# Substitutions in a minibinder against a Rubinisphaera STAS domain

The binder covers a mostly helical surface on a STAS domain-containing protein from Rubinisphaera, where hydrophobic side chains are bordered by polar residues and loops. Nothing here is measured: all structures and effects are predicted.

Target: MASRFVPMDNISPTKLFDVERRDNITILHLAPHPFTQRYESIHHEYNVVMKQMEDLSPPYLVFDFSDCRYIDSIMVGTIVQLTHRARDLDGNAVLIHVSTQIEDILRSLMMLESRKAIWQAYPSYEEAIKDLPW

Starting minibinder: MSILEEAQSMLEELKESGNGDDSLKERAKNLAEELASIFKSFMKEIEDEDEEESGKKREEFFKKYTPEFNILFELLMIIAAEENN

In silico complex, binder last:
Amino acid sequence: MASRFVPMDNISPTKLFDVERRDNITILHLAPHPFTQRYESIHHEYNVVMKQMEDLSPPYLVFDFSDCRYIDSIMVGTIVQLTHRARDLDGNAVLIHVSTQIEDILRSLMMLESRKAIWQAYPSYEEAIKDLPW
Amino acid sequence: MSILEEAQSMLEELKESGNGDDSLKERAKNLAEELASIFKSFMKEIEDEDEEESGKKREEFFKKYTPEFNILFELLMIIAAEENN
């Protein structure tokens, strides 16, 4: 009988981040799909988050990798930019729920948990907030 | 050979063989260290610039090295999946 049909409009557009606010913390839930397939929308979503950070003083960001199975240069570049903006506004950013495979890649690039790392990673949100303000 | 050419070659080798041997894993790790060194040198070069200028340069950096990063990420993800099997 009837097959499941997903309209094209429901698949596109997908957000780069799903934004959740908890008090003074902004959680950015990363999309499960590769970001490089969405070049046109990335700049817009990035600018929306950038402007929201200016209204949160200081901004504390949590990048949630729970659904993230792939990384690419655009995604990494975007979260690097958001992290440096948060720090410029006297805030900070951390990662949570990063898979073992992605952790190994970020460590290989000295982006994670090294002397010159960009981020600390935590197993969960609850563990991360114990160390605020990072 | 450039970082991009070597990354492409390793990815082609991996796709032809069906898995990565220890030699290819070591080559991929060394290539990641090269790219990490380039990235860290770049970040140090811009560290004293104001955020508006450094932000533009970071965007340009990641656009410039997109092919290298993406091929390397694919390599390392495939290798990691084999080890976690």
């Amino acid at each position: 009988m009837a097959s499941r049909f997903v309209p094209m409009d429901n698949i596109s557009p997908t957000k780069l981040f799903d934004v959740e606010r908890r008090d003074n913390i902004t959680i950015l839930h990363l999309a499960p799909h590769p970001f490089t397939q969405r070049y046109e929308s990335i700049h817009h979503e990035y600018n929306v988050v950038m402007k929201q950070m200016e209204d949160l003083s200081p901004p504390y960001l949590v990048f949630d990798f729970s659904d993230c199975r792939y990384i690419d240069s655009i995604m990494v570049g975007t979260i690097v930019q958001l992290t440096h903006r948060a720090r410029d506004l006297d805030g900070n950013a951390v990662l949570i729920h990063v898979s073992t495979q992605i952790e190994d890649i970020l460590r290989s690039l000295m982006m994670l948990e090294s002397r010159k790392a960009i981020w600390q990673a935590y197993p969960s949100y609850e563990e991360a907030i114990k160390d605020l303000p990072w | 050979m450039s970082i991009l050419e070597e990354a492409q070659s390793m990815l082609e080798e991996l796709k032809e063989s069906g898995n990565g041997d220890d030699s290819l894993k070591e080559r991929a790790k060394n290539l990641a260290e090269e790219l990490a060194s380039i990235f860290k040198s770049f970040m140090k070069e811009i560290e004293d610039e104001d955020e508006e200028e450094s932000g533009k340069k970071r965007e340009e950096f990641f656009k410039k090295y997109t092919p290298e990063f993406n091929i390397l990420f694919e390599l390392l993800m495939i290798i990691a999946a084999e080890e976690n099997n």

The binder's second and third helices face this surface. Each mutant carries binder substitutions and is compared with the incumbent, the best design so far.

## 1. E51Q/F73W

Introducing E51Q/F73W is predicted to lower binding sharply, with no reliable pose. In the incumbent, Glu51 lies against target His84 and Asp88, while Phe73 nestles among target Ile71, Asp72, Val76, Ile105 and Leu109. Tryptophan may overfill that site.

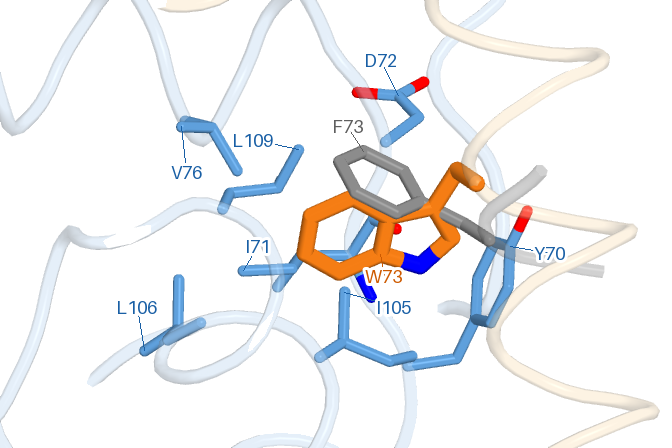
F73W near target Ile71, Val76, Ile105 and Leu109, with the old side chain gray, the new one orange and target residues blue. These views use one predicted model apiece and draw its polar contacts as dashes; only those that persist from model to model count as bonds in the text.

## 2. F62E/F69W

On a quick pass, F62E/F69W seems to hurt predicted binding badly, leaving the pose uncertain. Phe62 normally covers target Val76, Gly77 and Val80, a nonpolar patch ill suited to a carboxylate. Tryptophan also adds bulk where Phe69 meets target Ser73 and Leu109.

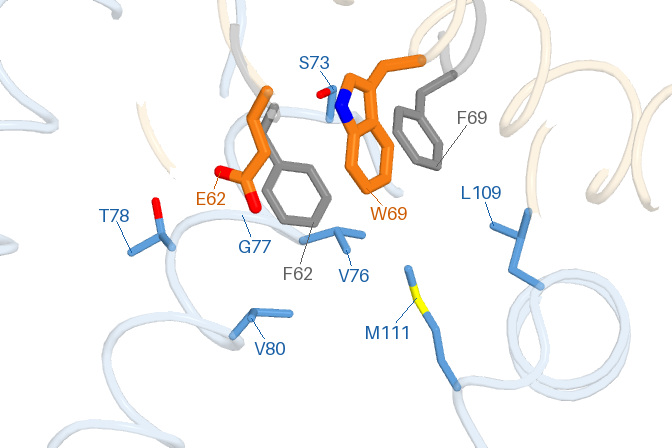
F62E/F69W laid onto the incumbent's pose, near target Ser73, Val76, Val80 and Leu109.

## 3. F39M/N84Y

The thing to know about F39M/N84Y is that it greatly weakens the modelled interaction. No dependable pose emerges. Phe39 rests on target Met111 and Ile118, where flexible methionine may be a poor substitute for a ring. Asn84 only grazes target Thr100 and Gln101.

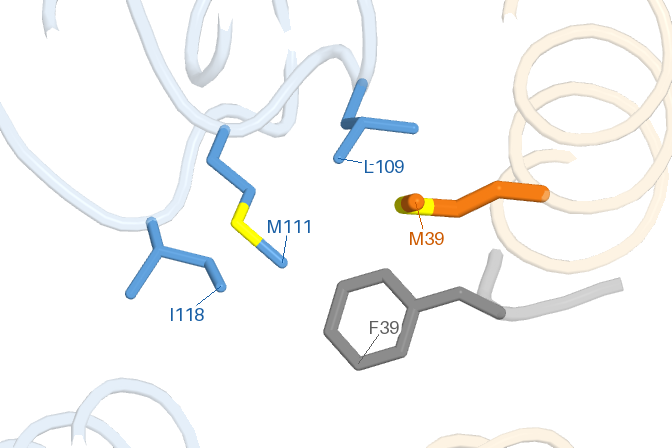
F39M near target Leu109, Met111 and Ile118.

## 4. L35P/M43F

Introducing L35P/M43F is expected to lower binding steeply, and the pose is unresolved. The incumbent's Leu35 touches target Leu109, and its Met43 touches target His84. Proline lacks a backbone amide hydrogen and could disrupt the second helix.

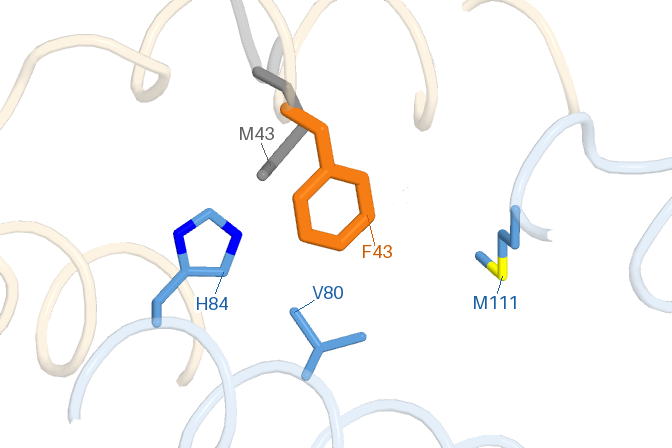
M43F laid onto the incumbent's pose, near target Val80, His84 and Met111.

## 5. R58S/F62M

A first look at R58S/F62M suggests heavy damage to predicted binding, without a trustworthy pose. Arg58 hydrogen-bonds to target Gln81 and leans on target His84, probably beyond serine's reach. Methionine keeps position 62 nonpolar but gives up its flat ring.

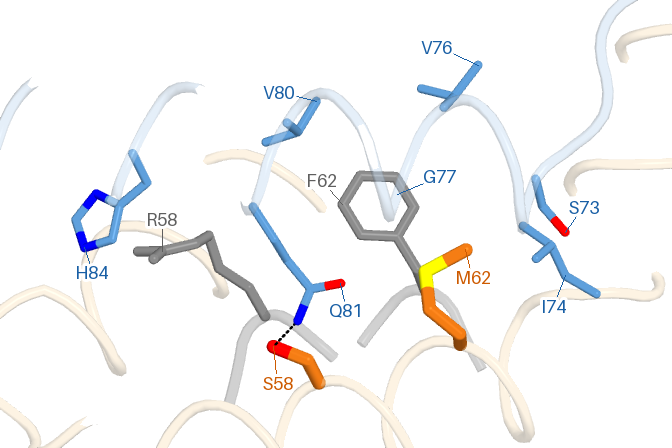
R58S/F62M near target Val76, Val80, Gln81 and His84.

## 6. N70L/L72V

The main point about N70L/L72V is that it weakens the computed interaction. Leucine cannot make Asn70's hydrogen bond to the backbone of target Ser73, and instead meets target Val76 and Gly77 in a shifted pose. Val72 makes fuller contact with target Leu109, but binder Leu35 and Ala36 leave it. The hydrogen bond may help keep the helices in register.

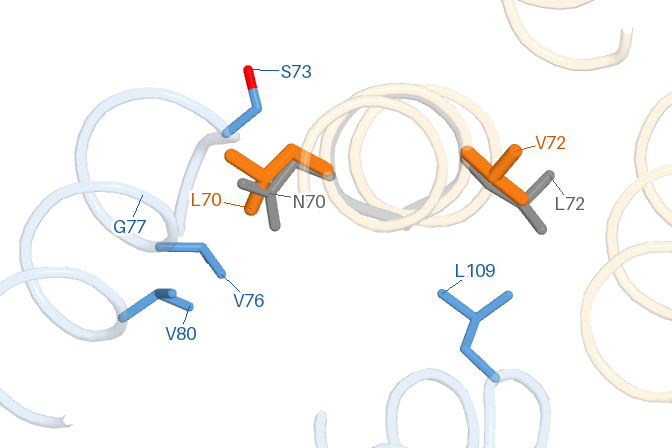
N70L/L72V near target Ser73, Val76 and Leu109, with the old binder laid onto the new pose.

## 7. F73L/A81E

Introducing F73L/A81E is predicted to cut binding severely. Leu73 keeps target Ile71 and Leu109 and gains Leu106, but loses Asp72, Val76 and Ile105. Glu81 merely brushes the target. The pose shifts, pulling binder Phe39 off target Met111, perhaps because leucine fills the central site differently.

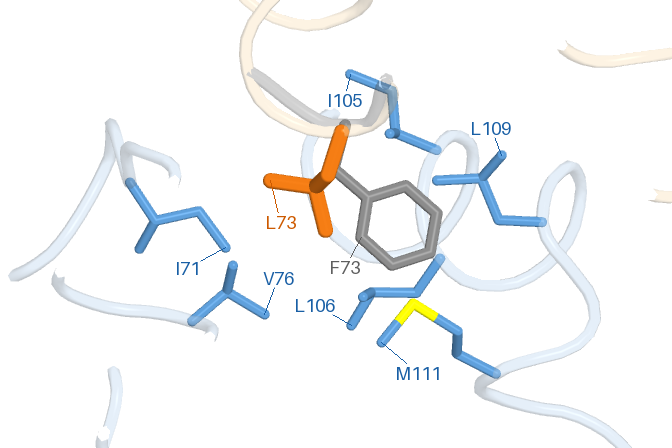
F73L near target Ile71, Val76, Ile105 and Leu109, with the old binder laid onto the new pose.

## 8. N70Y/M77F

At a glance, N70Y/M77F seems very harmful to predicted binding, and no clear pose forms. Tyrosine replaces the small amide that bonds to the target backbone, while a rigid ring replaces Met77 against target Gln101 and Ile105. Either could crowd the interface.

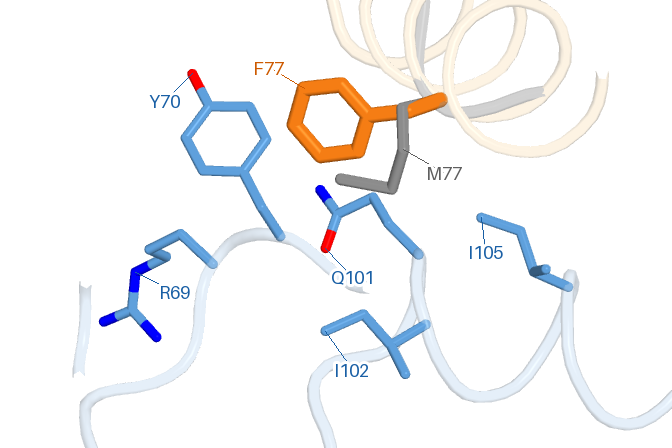
M77F laid onto the incumbent's pose, near target Tyr70, Gln101 and Ile105.

## 9. F69Q/N84H

What matters about F69Q/N84H is that it drastically weakens the modelled interaction. The binder cannot be placed reliably. Asn84 is peripheral, whereas Phe69 covers target Leu109, which a polar amide probably suits less well.

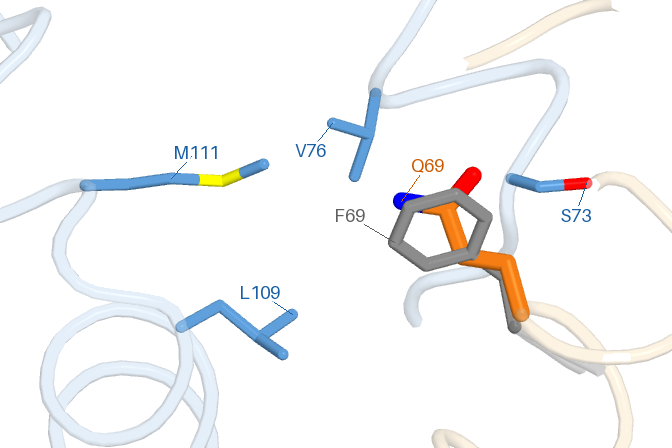
F69Q near target Ser73, Val76, Leu109 and Met111.

## 10. E16R/M43E

Introducing E16R/M43E is predicted to raise binding. Where Met43 simply touched target His84, Glu43 hydrogen-bonds to it. Binder Arg58 moves its hydrogen bond from target Gln81 to His84, and binder Glu59 gains one to target Tyr39. Polar partners may suit the histidine, although Arg16, which makes no lasting contact, could contribute indirectly. Both substitutions carry forward in the new incumbent.

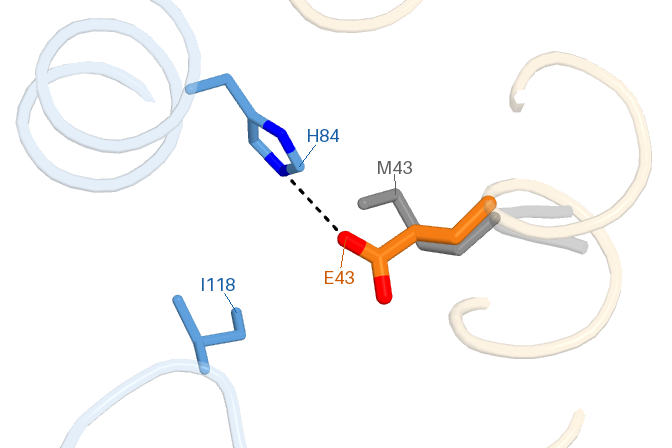
M43E near target His84 and Ile118.

## 11. E51W/K63W

A quick pass on E51W/K63W points to much poorer predicted binding. Glu51 lay against target His84, Arg85 and Asp88, but Trp51 finds no stable partner. Trp63 only skims target Tyr39, where Lys63 had rested. The hydrogen bonds from binder Arg58 and Glu59 also vanish, suggesting that these bulky rings unsettle the polar edge.

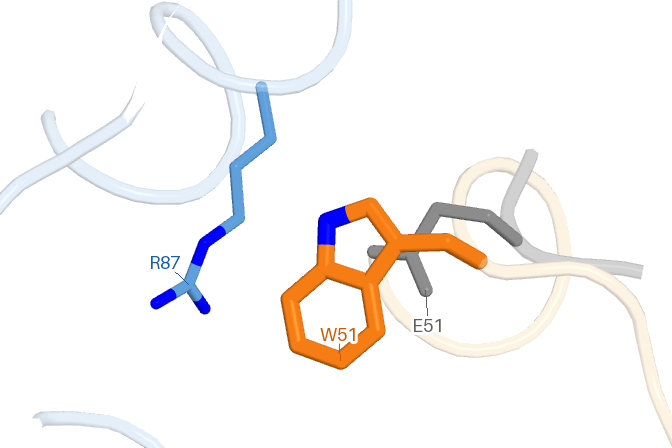
E51W and target Arg87, with the old binder laid onto the new pose.

## 12. A36W/R58L

The thing to know about A36W/R58L is that it strongly weakens the computed interaction. Trp36 extends beyond alanine's partners, target Leu109 and Met110, to Met111 and Ile118, while binder Phe39 loses Met111 and binder Lys40 loses its packing against Met110. Leu58 touches target Val80 and Gln81 but cannot hydrogen-bond to His84. The added bulk appears to displace useful contacts.

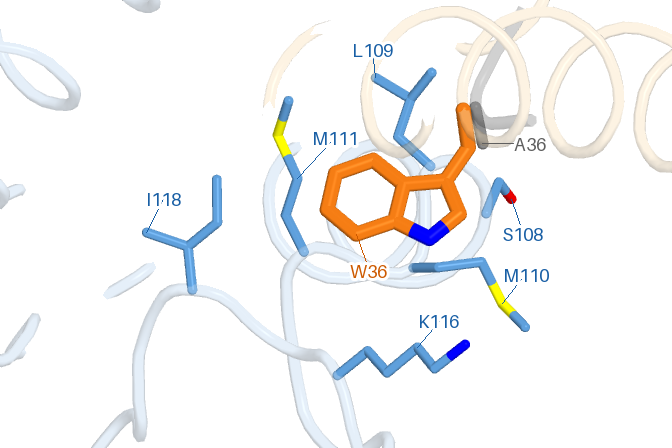
A36W near target Leu109, Met110, Met111 and Ile118.

## 13. A36W/E51A

Introducing A36W/E51A is expected to lower binding by a wide margin. Trp36 again reaches target Met111 and Ile118, and binder Phe39 and Lys40 lose the same contacts. Ala51 scarcely reaches target Arg85 and Asp88. The repeated pattern suggests that tryptophan competes with its own neighbors.

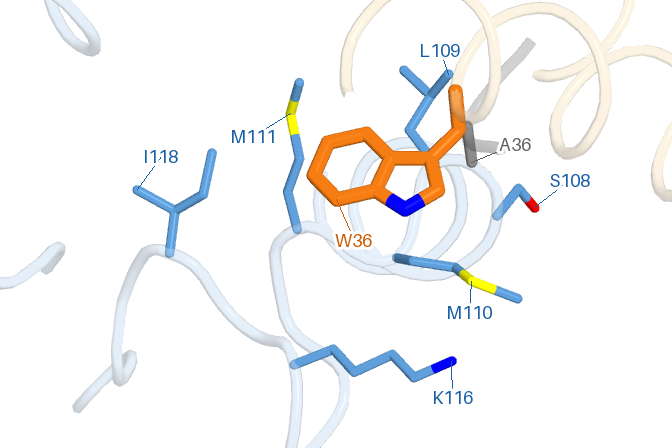
A36W near target Ser108, Met110, Met111 and Lys116.

## 14. A32Y/E59D

On first inspection, A32Y/E59D seems to hurt predicted binding greatly, with no convincing pose. Ala32 sits against target Ser108, possibly leaving no room for tyrosine. Aspartate may be too short to keep Glu59's hydrogen bond to target Tyr39.

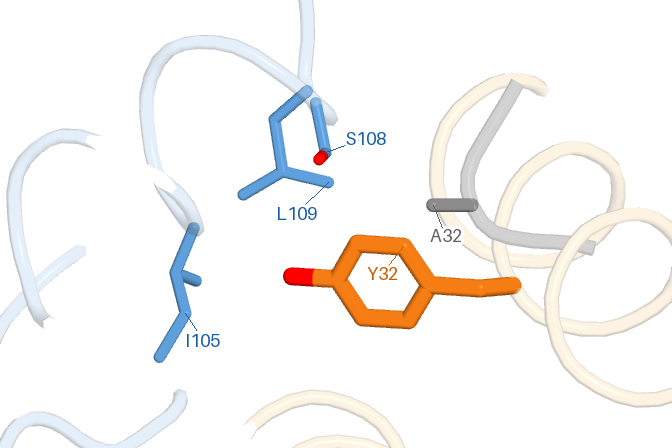
A32Y near target Ile105, Ser108 and Leu109.

## 15. E43I/Y65F

The key fact about E43I/Y65F is that it severely weakens the modelled interaction. The pose is undetermined. Isoleucine cannot reproduce Glu43's hydrogen bond to target His84, a plausible cost, though the mutant also removes a hydroxyl from Tyr65, which grazes target Ser73.

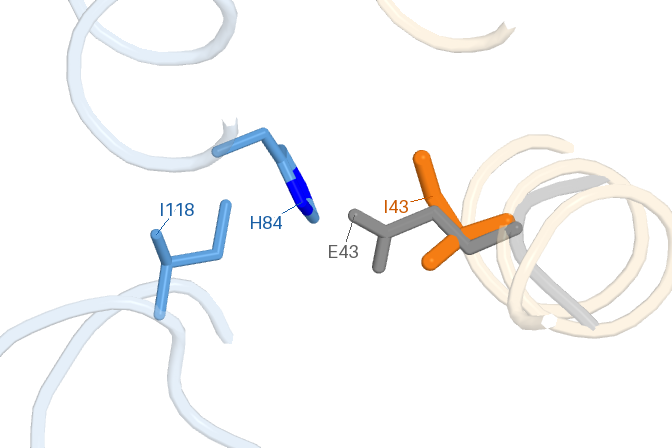
E43I laid onto the incumbent's pose, near target His84 and Ile118.

## 16. E51A/L72I

Introducing E51A/L72I is predicted to leave binding roughly intact. Ala51 retains only a faint contact with target Asp88, and Ile72 loses leucine's marginal contact with target Leu109. Glu51 thus looks dispensable, perhaps because repulsion from Asp88 offsets its packing. This makes Trp36 the likelier problem in mutant 13. The incumbent stays.

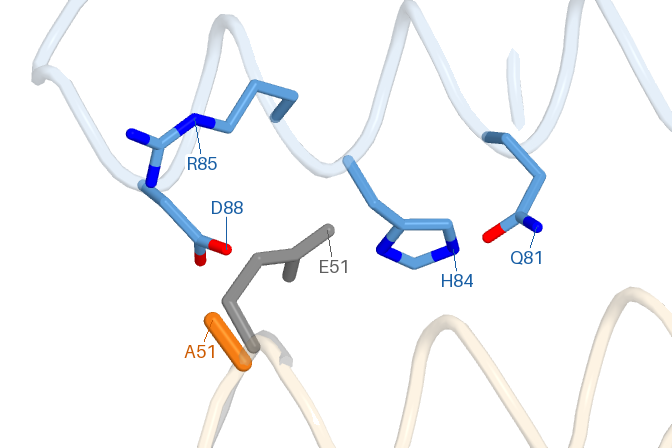
E51A near target Gln81, His84, Arg85 and Asp88.

## 17. F69N/L72V

Checked quickly, F69N/L72V seems to reduce predicted binding heavily, and no firm pose appears. Leu72 hardly meets the target, whereas Phe69 lies across target Ser73 and Leu109. As with glutamine, an amide at position 69 probably covers that leucine poorly.

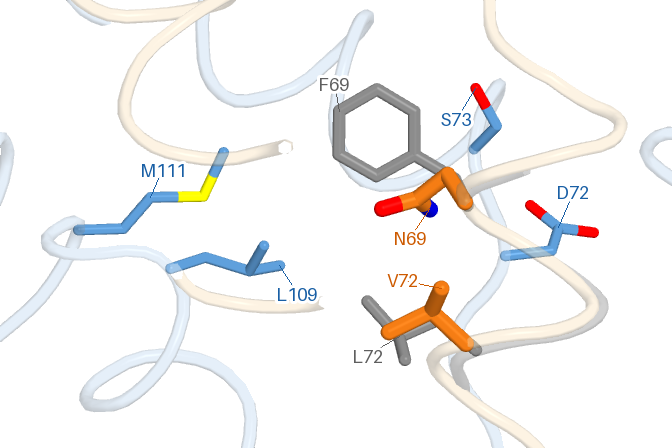
F69N/L72V laid onto the incumbent's pose, near target Asp72, Ser73, Leu109 and Met111.

## 18. K40Q/G55Y

The thing to know about K40Q/G55Y is that it strengthens the predicted interaction. Gly55 only brushed target Gln81. Tyr55 lies against target His43, Tyr46 and Gln81, hydrogen-bonding to His43 and, through its backbone, to Gln81. Gln40 rests on target Lys116, giving up lysine's hydrogen bonds to the backbone of Met110 and Lys116. Binder Glu51 gains a salt bridge to target Arg85, while binder Glu59 loses its bond to target Tyr39. The added aromatic coverage may outweigh the losses, but neither substitution is tested alone. Both carry forward.

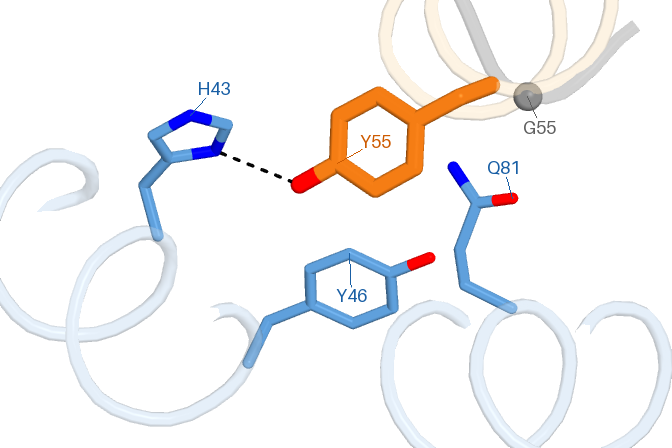
G55Y near target His43, Tyr46 and Gln81.

## The best design

Mutant 18 is the overall best, differing from the start by E16R/K40Q/M43E/G55Y. Its predicted binding is far better than the starting design's, and its interface is modelled with confidence.

Final sequence: MSILEEAQSMLEELKRSGNGDDSLKERAKNLAEELASIFQSFEKEIEDEDEEESYKKREEFFKKYTPEFNILFELLMIIAAEENN

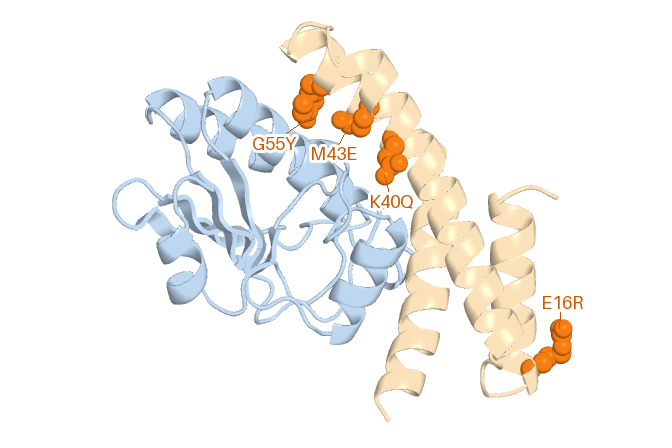
The final complex, with the target pale blue, the binder pale orange and side chains that differ from the start as orange spheres.

## What this target wants

The predictions favor a core of binder phenylalanines: Phe39 on target Met111 and Ile118, Phe62 on Val76 and Val80, Phe69 on Leu109, and Phe73 among Ile71, Val76, Ile105 and Leu109. Every mutant altering one fares far worse, though always with a second substitution present. Binder Leu35, Leu76 and Met77 extend the nonpolar cover over target Leu109 and Ile105.

Around that core, the models favor hydrogen-bonding side chains: binder Thr66 and Asn70 at target Ser73, and binder Glu43 and Arg58 at target His84. The best design also places tyrosine at binder position 55, beside target His43, Tyr46 and Gln81. Binder positions 51 and 72 appear to tolerate alanine and isoleucine, respectively.

The predictions argue against large rings at binder positions 32 and 36, proline within the second helix, polar or resized replacements for the core phenylalanines, and hydrophobic substitutions that remove hydrogen bonds to target Ser73 or His84.